The starting design is a 122-residue nanobody that sits against loops and strands of its target, a DUF4160 domain-containing protein from Actinomycetes.

Target sequence: MGRRRVRRLTVASDRYLWSVSPNDTAPAVHLRKEGSRGELVVTFELGPGRFGPDGLLPSGMLMRTDGQVLNLNEPGVVRALLDQALAGGWAADDPTRTTLDGWDFFDAASIRP

Starting nanobody: EVQLQASGGGFVQPGGSLRLSCAASGATGTPIVMGWFRQAPGKEREFVSAIIIGRVTLHYYADSVKGRFTISRDNSKNTVYLQMNSLRAEDTATYYCAWQFVTSSGYLITYWGQGTQVTVSS

Predicted starting complex, target first:
Amino acid sequence: MGRRRVRRLTVASDRYLWSVSPNDTAPAVHLRKEGSRGELVVTFELGPGRFGPDGLLPSGMLMRTDGQVLNLNEPGVVRALLDQALAGGWAADDPTRTTLDGWDFFDAASIRP
Amino acid sequence: EVQLQASGGGFVQPGGSLRLSCAASGATGTPIVMGWFRQAPGKEREFVSAIIIGRVTLHYYADSVKGRFTISRDNSKNTVYLQMNSLRAEDTATYYCAWQFVTSSGYLITYWGQGTQVTVSS
Repeated sequence: MGRRRVRRLTVASDRYLWSVSPNDTAPAVHLRKEGSRGELVVTFELGPGRFGPDGLLPSGMLMRTDGQVLNLNEPGVVRALLDQALAGGWAADDPTRTTLDGWDFFDAASIRP
Repeated sequence: EVQLQASGGGFVQPGGSLRLSCAASGATGTPIVMGWFRQAPGKEREFVSAIIIGRVTLHYYADSVKGRFTISRDNSKNTVYLQMNSLRAEDTATYYCAWQFVTSSGYLITYWGQGTQVTVSS
């Protein structure tokens, strides 16, 4: 019996909880700052030129037509997504669910080999 | 139209080895994924191993088979293999190969082979 793993990511003195939701059409990374009410969801809607578990790729893996691969299970990838969201103004203390299009961050996250 | 032929299944004792083959015909272009999946009675189909063709070719394995199974490719024969060593009773399943291509429209198309039975029993 498997259960979705919630993992921790530390940025300076801040701690975030994160997990990858398996979704055949829109895999997502869920993040929340420990002790805060806000939730960040970074989604990767699949479609032409944007591939993932809707086919044969293992869970959490994404690929573009140019062959660049992104593995959402890698902490370095998740850190890059978080950094992009924070730079874009995501407020972890806001008790709302913020959903961002992860494909906007794909290049920044994929340069972390 | 791509057609996949999976073969190499059989009966084997625990600890034994088998090599599965998946030969493709009718393929135009290079697939982005060539994978092996398995389904035991009463269970959902599960991922076993894949070769992922991106800018870098990746070989990926499910945790349950890592270290025991090896996926490999023979481009000259349009064939992918799964070498299965140290087989256990829980590896008993029908094994399917599947290859995935990108269409000219940028969508995915997946071709499945017929299953080959692997039975691991004393």

Every structure and every change in binding described here is a computational prediction, with no measurement to confirm it. Residues are numbered sequentially along each chain, not by an antibody scheme.

The target's Leu56 lies among the binder's Val33, Phe37, Ala98, Gln100, Thr110 and Trp112, and Gln100 hydrogen-bonds to its backbone. Target Phe51 meets binder Ile32, Val102 and Leu108, while target Pro58 meets binder Phe47, Ile52 and Tyr60. Main-chain hydrogen bonds join binder Arg55 in CDR2 to target Gly67, and binder Gly106 in CDR3 to target Gly49.

All mutations are in the binder. Each mutant is made from, and compared with, the best design so far, called the incumbent.

## Mutant 1: I52L+G54L+Q100L

In CDR2, Ile52 rests on target Leu57, Pro58 and Met61, and Gly54 grazes target Met63 and Gly67. In CDR3, Gln100 contacts target Gly55 and Leu56. With leucine at all three positions, the binder is predicted to bind far less readily.

No reliable pose emerges. Leucine cannot make glutamine's side-chain hydrogen bond and needs more room than glycine, but the blame cannot be apportioned.

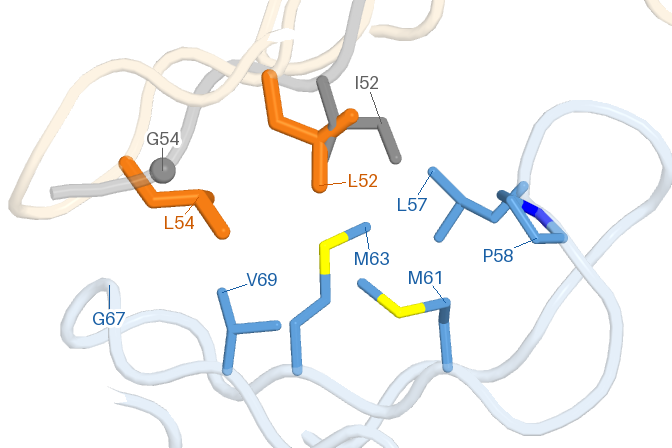
I52L and G54L near target Leu57, Pro58, Met61, Met63 and Gly67, with old side chains gray, new ones orange and target residues blue. Only one of the repeated predictions is pictured each time, with dashes for its possible hydrogen bonds; the discussion ignores those that don't recur across predictions.

## Mutant 2: T110N

Thr110 in CDR3 lies against target Leu56. For T110N, the model expects binding to fall.

The mutant cannot be placed with confidence. Asparagine is more polar than threonine and lacks its methyl group, so it probably makes a poorer neighbour for leucine.

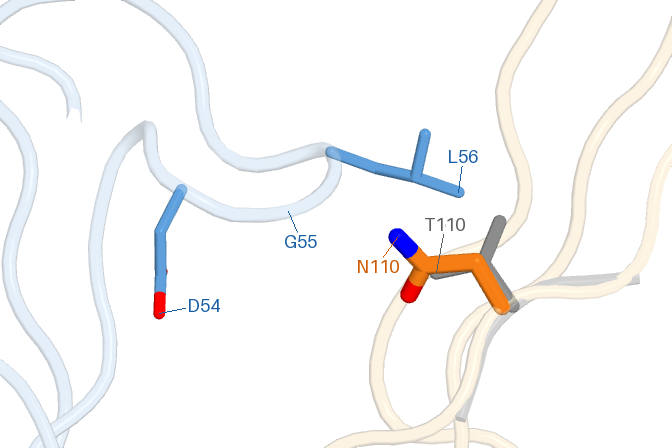
T110N laid onto the earlier design's pose, beside target Asp54, Gly55 and Leu56.

## Mutant 3: I32M+I53V+G54R

Ile32 in CDR1 contacts target Phe51 and Met63, while binder Ile53 and Gly54 only skim the surface around that methionine. This mutant is predicted to bind far more weakly than the incumbent.

There is no dependable pose to inspect. Both mutants that enlarge Gly54 fare badly, hinting at a need for glycine's size or flexibility, though neither isolates that change.

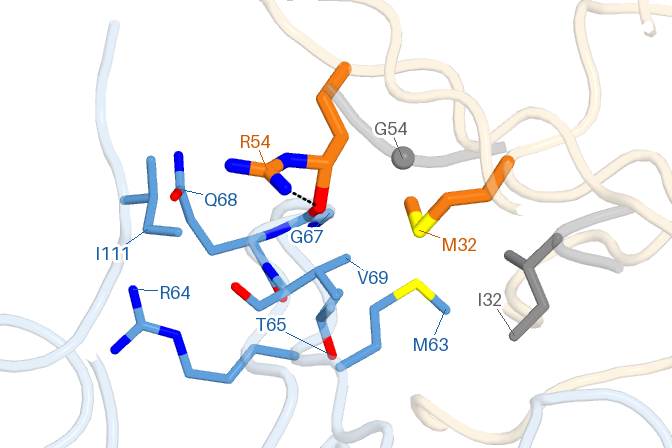
I32M and G54R with target residues including Met63, Thr65, Gly67 and Val69.

## Mutant 4: G106E+L108S

In CDR3, Gly106 makes its main-chain bond to target Gly49, and Leu108 leans on target Phe51. In predicted binding, G106E+L108S is improved, and it becomes the incumbent.

Glu106 keeps the bond and adds contact with target Pro48, while Ser108 still reaches Phe51. Elsewhere, binder Leu58 meets target Val69, binder Ile52 trades target Met61 for Met63, and binder Gln100 bonds to the backbone of target Gly52. Framework contacts with target Pro58 are lost. A side chain at 106 may supply useful packing, but either mutation could be responsible.

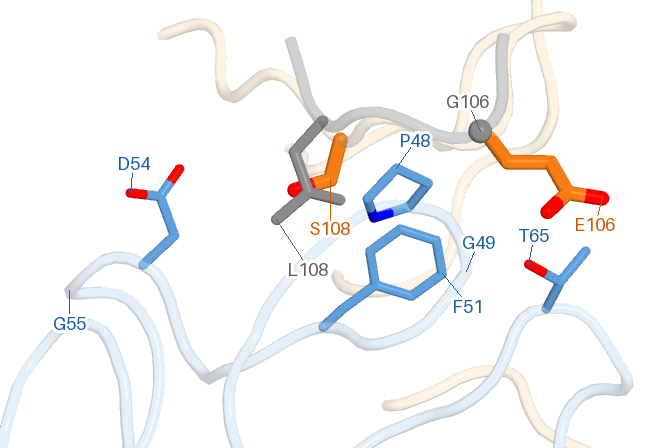
G106E and L108S with target residues including Pro48, Gly49, Phe51 and Thr65.

## Mutant 5: R55Y+V102I+E106D

The incumbent's Arg55 lies along target Gly67 and Gln68, its Val102 touches target Phe51, and its Glu106 meets target Pro48 and Gly49. In this mutant, predicted recognition of the target is about the same, so the incumbent stays.

Tyr55 keeps only the main-chain bond, Ile102 still touches Phe51, and Asp106 adds hydrogen bonds to target Thr65 and the Gly49 backbone. Gains and losses may cancel, or each may matter little.

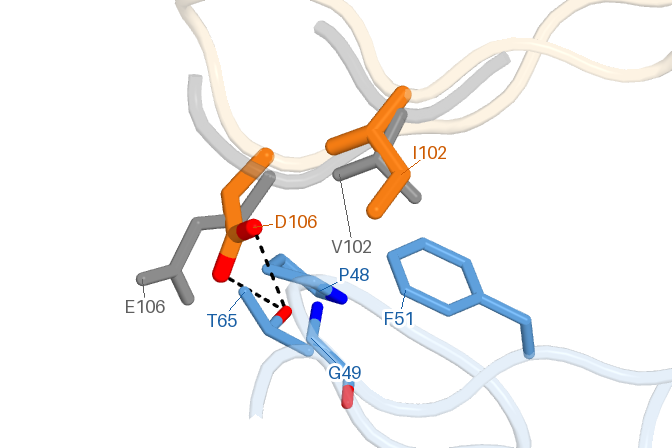
E106D and V102I beside target Pro48, Gly49, Phe51 and Thr65.

## Mutant 6: A98I+Y107F

In CDR3, Ala98 touches target Leu56, and Tyr107 rests on target Pro48. With A98I+Y107F, the binder is expected to engage the target far less readily.

The model finds no convincing pose. Phenylalanine removes only a hydroxyl, whereas isoleucine adds branched bulk where several side chains already surround Leu56. Crowding at 98 is the likelier cause, though it is not tested alone.

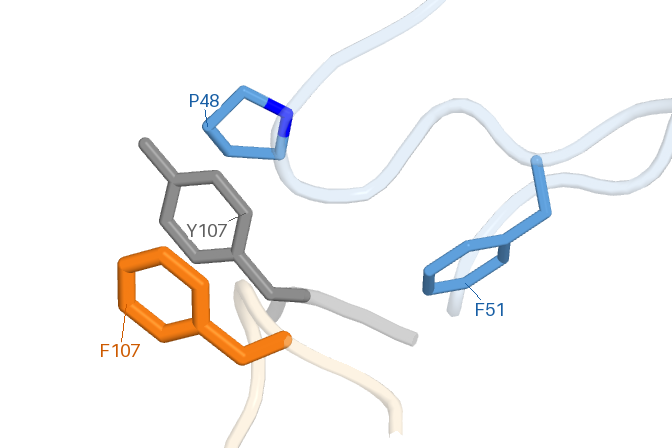
Y107F beside target Pro48 and Phe51.

## Mutant 7: R55I

Arg55 contacts target Gly67 and Gln68 and bonds to the glycine through its main chain. For R55I, the model expects binding to hold roughly level, and the incumbent is kept.

Ile55 preserves these contacts, and binder Glu106 gains contact with target Thr65. Arginine's charge seems dispensable, as makes sense for a bond between backbones.

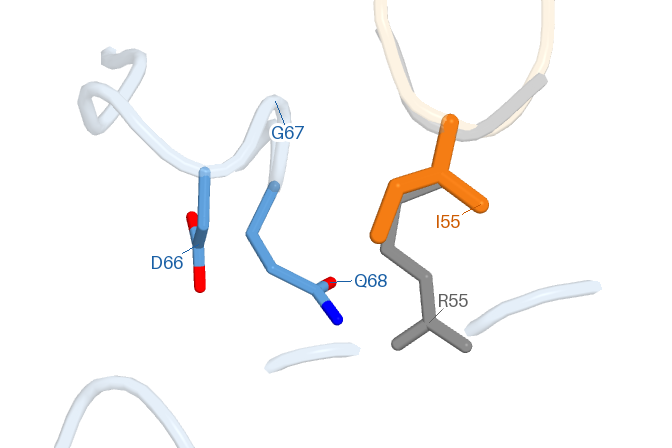
R55I beside target Asp66, Gly67 and Gln68.

## Mutant 8: Y107L

Tyr107 offers an aromatic side chain to target Pro48. The Y107L mutant is computed to bind about as strongly as the incumbent and is not carried forward.

Leucine covers the same proline, so the ring appears unnecessary. This tolerance adds to the suspicion that A98I caused the trouble in mutant 6.

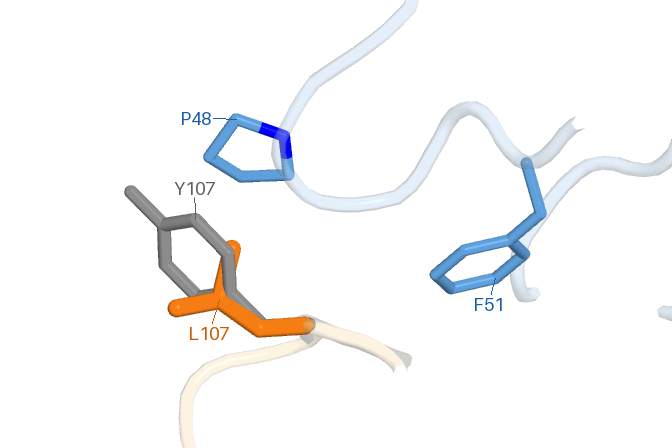
Y107L beside target Pro48 and Phe51.

## Mutant 9: I32P

Ile32 spans the hydrophobic target residues Phe51 and Met63. As far as modelled binding goes, I32P is impaired.

Pro32 loses Phe51 and only brushes Met63. Proline's side chain curls back onto its own backbone, which probably shortens its reach and may also constrain CDR1.

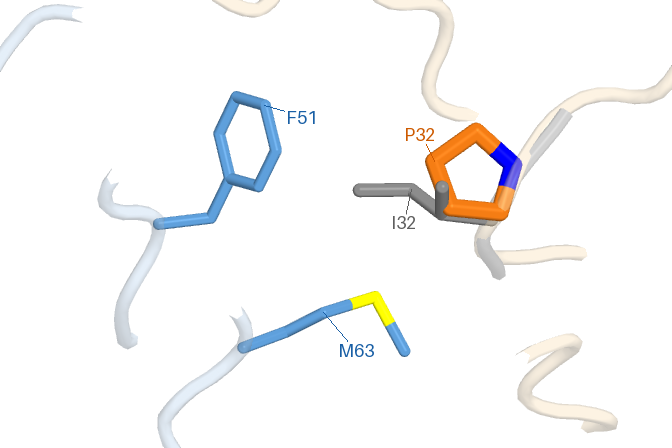
I32P beside target Phe51 and Met63.

## Mutant 10: R55I+S105V+Y107Q

Arg55 sits on target Gly67 and Gln68. In CDR3, Ser105 grazes target Pro48 and Tyr107 lies against it. In this mutant, predicted recognition of the target is better, making it the new incumbent.

Ile55 keeps the old contacts, while Val105 and Gln107 touch the target only lightly. Binder Ile52 and Tyr60 regain target Pro58, and Ile52 returns from target Met63 to Met61. Hydrogen bonds to target Gly52 and Asp54 disappear. Since R55I alone was neutral, the gain probably involves the CDR3 mutations, but their own contacts do not explain it.

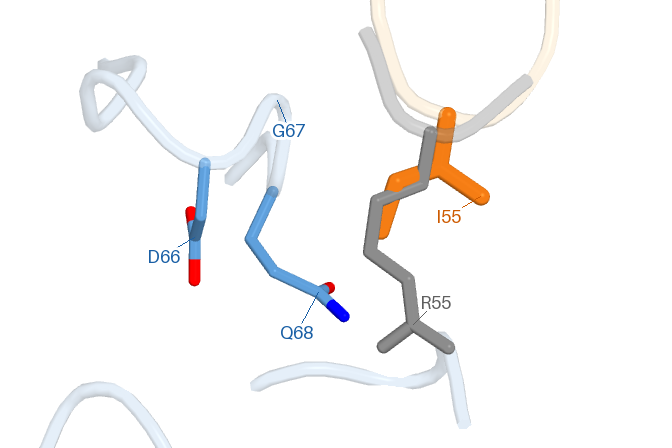
R55I with target Asp66, Gly67 and Gln68.

## Mutant 11: I52W+I55S+V102L

Ile52 fits against target Leu57, Pro58 and Met61. Binder Ile55 meets target Gly67 and Gln68, and binder Val102 meets target Phe51. With these three mutations, the binder is predicted to bind less readily.

The pose shifts, with Trp52 now on target Met63, Gly67 and Val69. Ser55 hydrogen-bonds to Gln68 and Leu102 keeps Phe51, but binder Gln100 loses its hold on target Leu56, and binder Glu106 its bond to target Thr65. The bulky tryptophan may push the binder out of register.

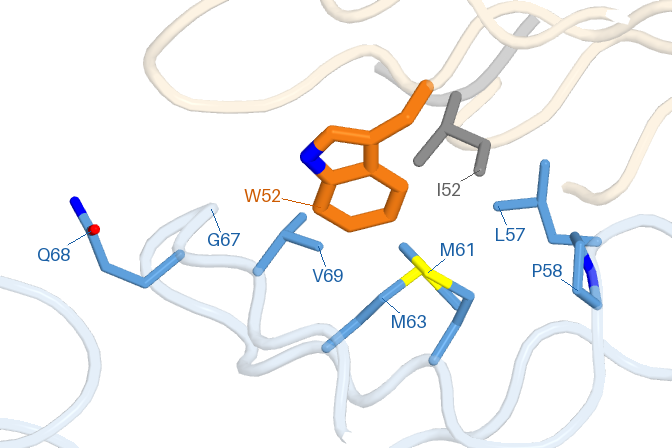
I52W with target residues including Leu57, Pro58, Met61, Met63 and Val69.

## Mutant 12: V33L+I52V+S108F

Val33 in CDR1 touches target Leu56 and Leu57. Binder Ile52 covers target Leu57, Pro58 and Met61, and binder Ser108 meets target Phe51. For this mutant, the model expects binding to fall steeply.

No trustworthy pose shows why. Enlarging two side chains while trimming a third may spoil the fit, even though all the replacements are hydrophobic.

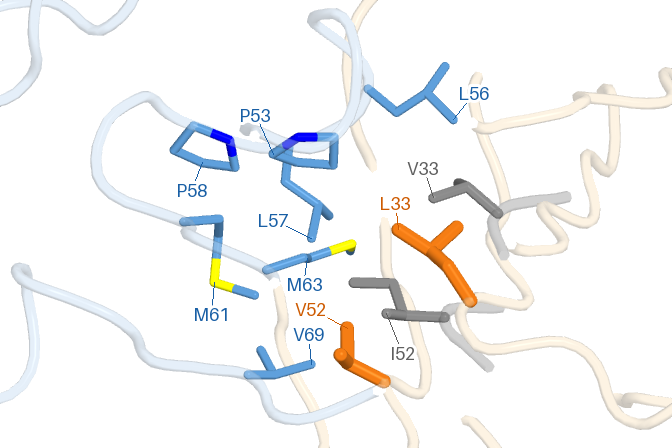
I52V and V33L with target residues including Leu56, Leu57, Pro58 and Met61.

## Mutant 13: I55D+Q100Y+E106S

All three residues hydrogen-bond to the target: Ile55 to its Gly67, Gln100 to its Leu56 backbone, and Glu106 to its Gly49 and Thr65. This mutant is predicted to bind far more weakly than the incumbent.

Its placement is uncertain. Tyrosine may be too large to stand in for glutamine, and Asp55 could repel target Asp66. As in mutant 1, losing Gln100 accompanies a large drop without being its proven cause.

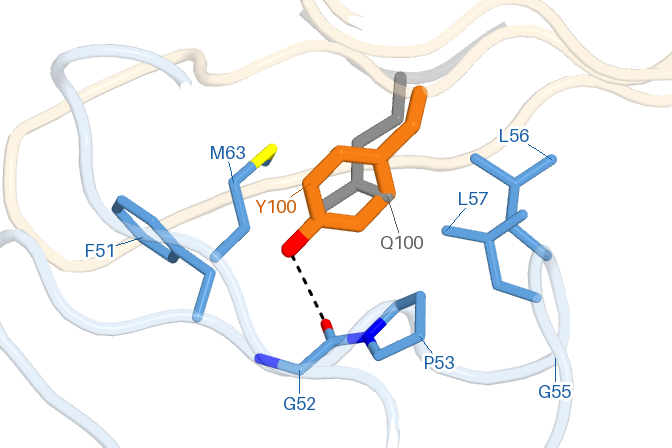
Q100Y with target residues including Phe51, Gly55, Leu56 and Leu57.

## Mutant 14: L58F

The binder's Leu58, in CDR2, rests on target Val69. In computed binding, L58F is impaired.

Phe58 makes no lasting contact. Binder Phe47, Ala50 and Tyr60 meet target Leu57 as binder Val33 leaves it, and binder Gln100 loses its bond to target Leu56. The rigid ring seems to fit poorly where leucine sat, disturbing the wider interface.

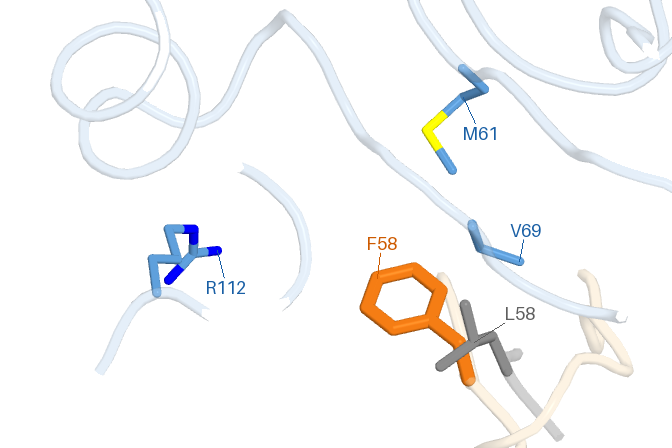
L58F near target Met61, Val69 and Arg112.

## Mutant 15: T110V

Thr110 still lies against target Leu56. In the T110V mutant, predicted recognition of the target is better, and it takes over as incumbent.

Val110 keeps the same contact. Valine has nearly threonine's shape, with a methyl in place of the hydroxyl, so it probably gives Leu56 a more hydrophobic surround. The decline with polar asparagine fits this reading.

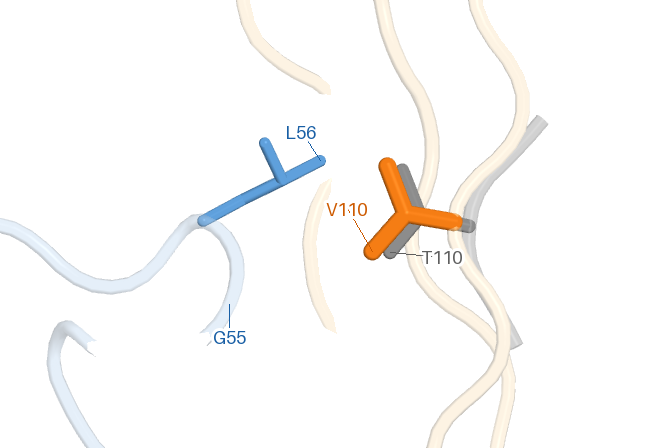
T110V beside target Gly55 and Leu56.

## Mutant 16: I55K

Ile55 contacts target Gly67 and Gln68. With I55K, the binder is expected to bind much as before, and the incumbent remains.

Lys55 keeps the main-chain bond and also touches target Asp66. A positive charge near this acid brings no evident benefit, perhaps because water competes for both groups.

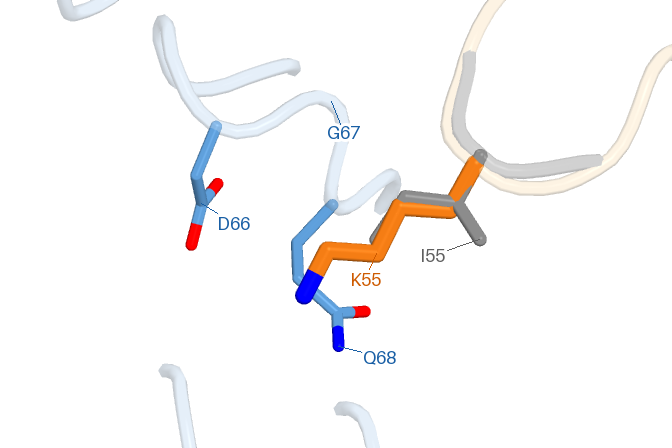
I55K beside target Asp66, Gly67 and Gln68.

## Mutant 17: W99F

Trp99 in CDR3 makes only glancing contact with target Leu56. For W99F, the model expects binding to stay about level, and the mutation is not adopted.

Phe99 is just as peripheral, which probably explains why a smaller ring is tolerated. Binder Phe47 loses target Pro58 at no apparent cost.

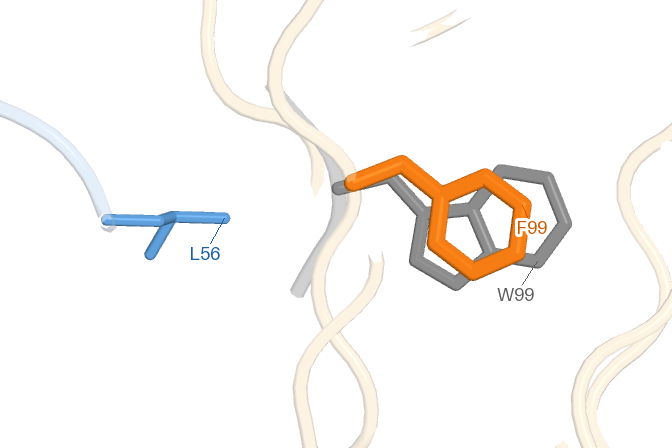
W99F near target Leu56.

## The resulting design

The best design overall is mutant 15, which carries R55I+S105V+G106E+Y107Q+L108S+T110V. It is predicted to bind far better than the starting nanobody, and its interface is modelled with confidence.

Final sequence: EVQLQASGGGFVQPGGSLRLSCAASGATGTPIVMGWFRQAPGKEREFVSAIIIGIVTLHYYADSVKGRFTISRDNSKNTVYLQMNSLRAEDTATYYCAWQFVTSVEQSIVYWGQGTQVTVSS

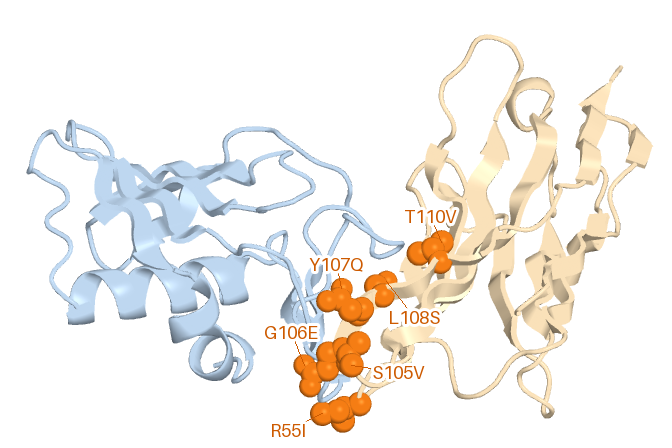
The whole final complex, with the target pale blue, the binder pale orange and the side chains that differ from the start as orange spheres.

The predictions favor a snug, mostly hydrophobic enclosure for target Leu56, built from binder Val33, Phe37, Ala98, Val110 and Trp112, with Gln100 bonding to the target backbone. They also favor aliphatic side chains of the right reach: binder Ile32 on target Phe51 and Met63, binder Leu58 near target Val69 and, less certainly, binder Ile52 on target Leu57, Pro58 and Met61. Binder Val102 and Ser108 complete the cover on Phe51.

The main-chain bonds from binder positions 55 and 106 persist in every incumbent. Position 55 accepts arginine, isoleucine or lysine, while glutamate at 106 can also reach target Thr65. Binder position 107 needs no aromatic ring.

Within the binder, the predictions argue against proline at 32, phenylalanine at 58 and asparagine at 110. Added bulk at 33, 52, 54 or 98 and replacement of Gln100 also look risky, though that evidence comes only from mutants with several changes.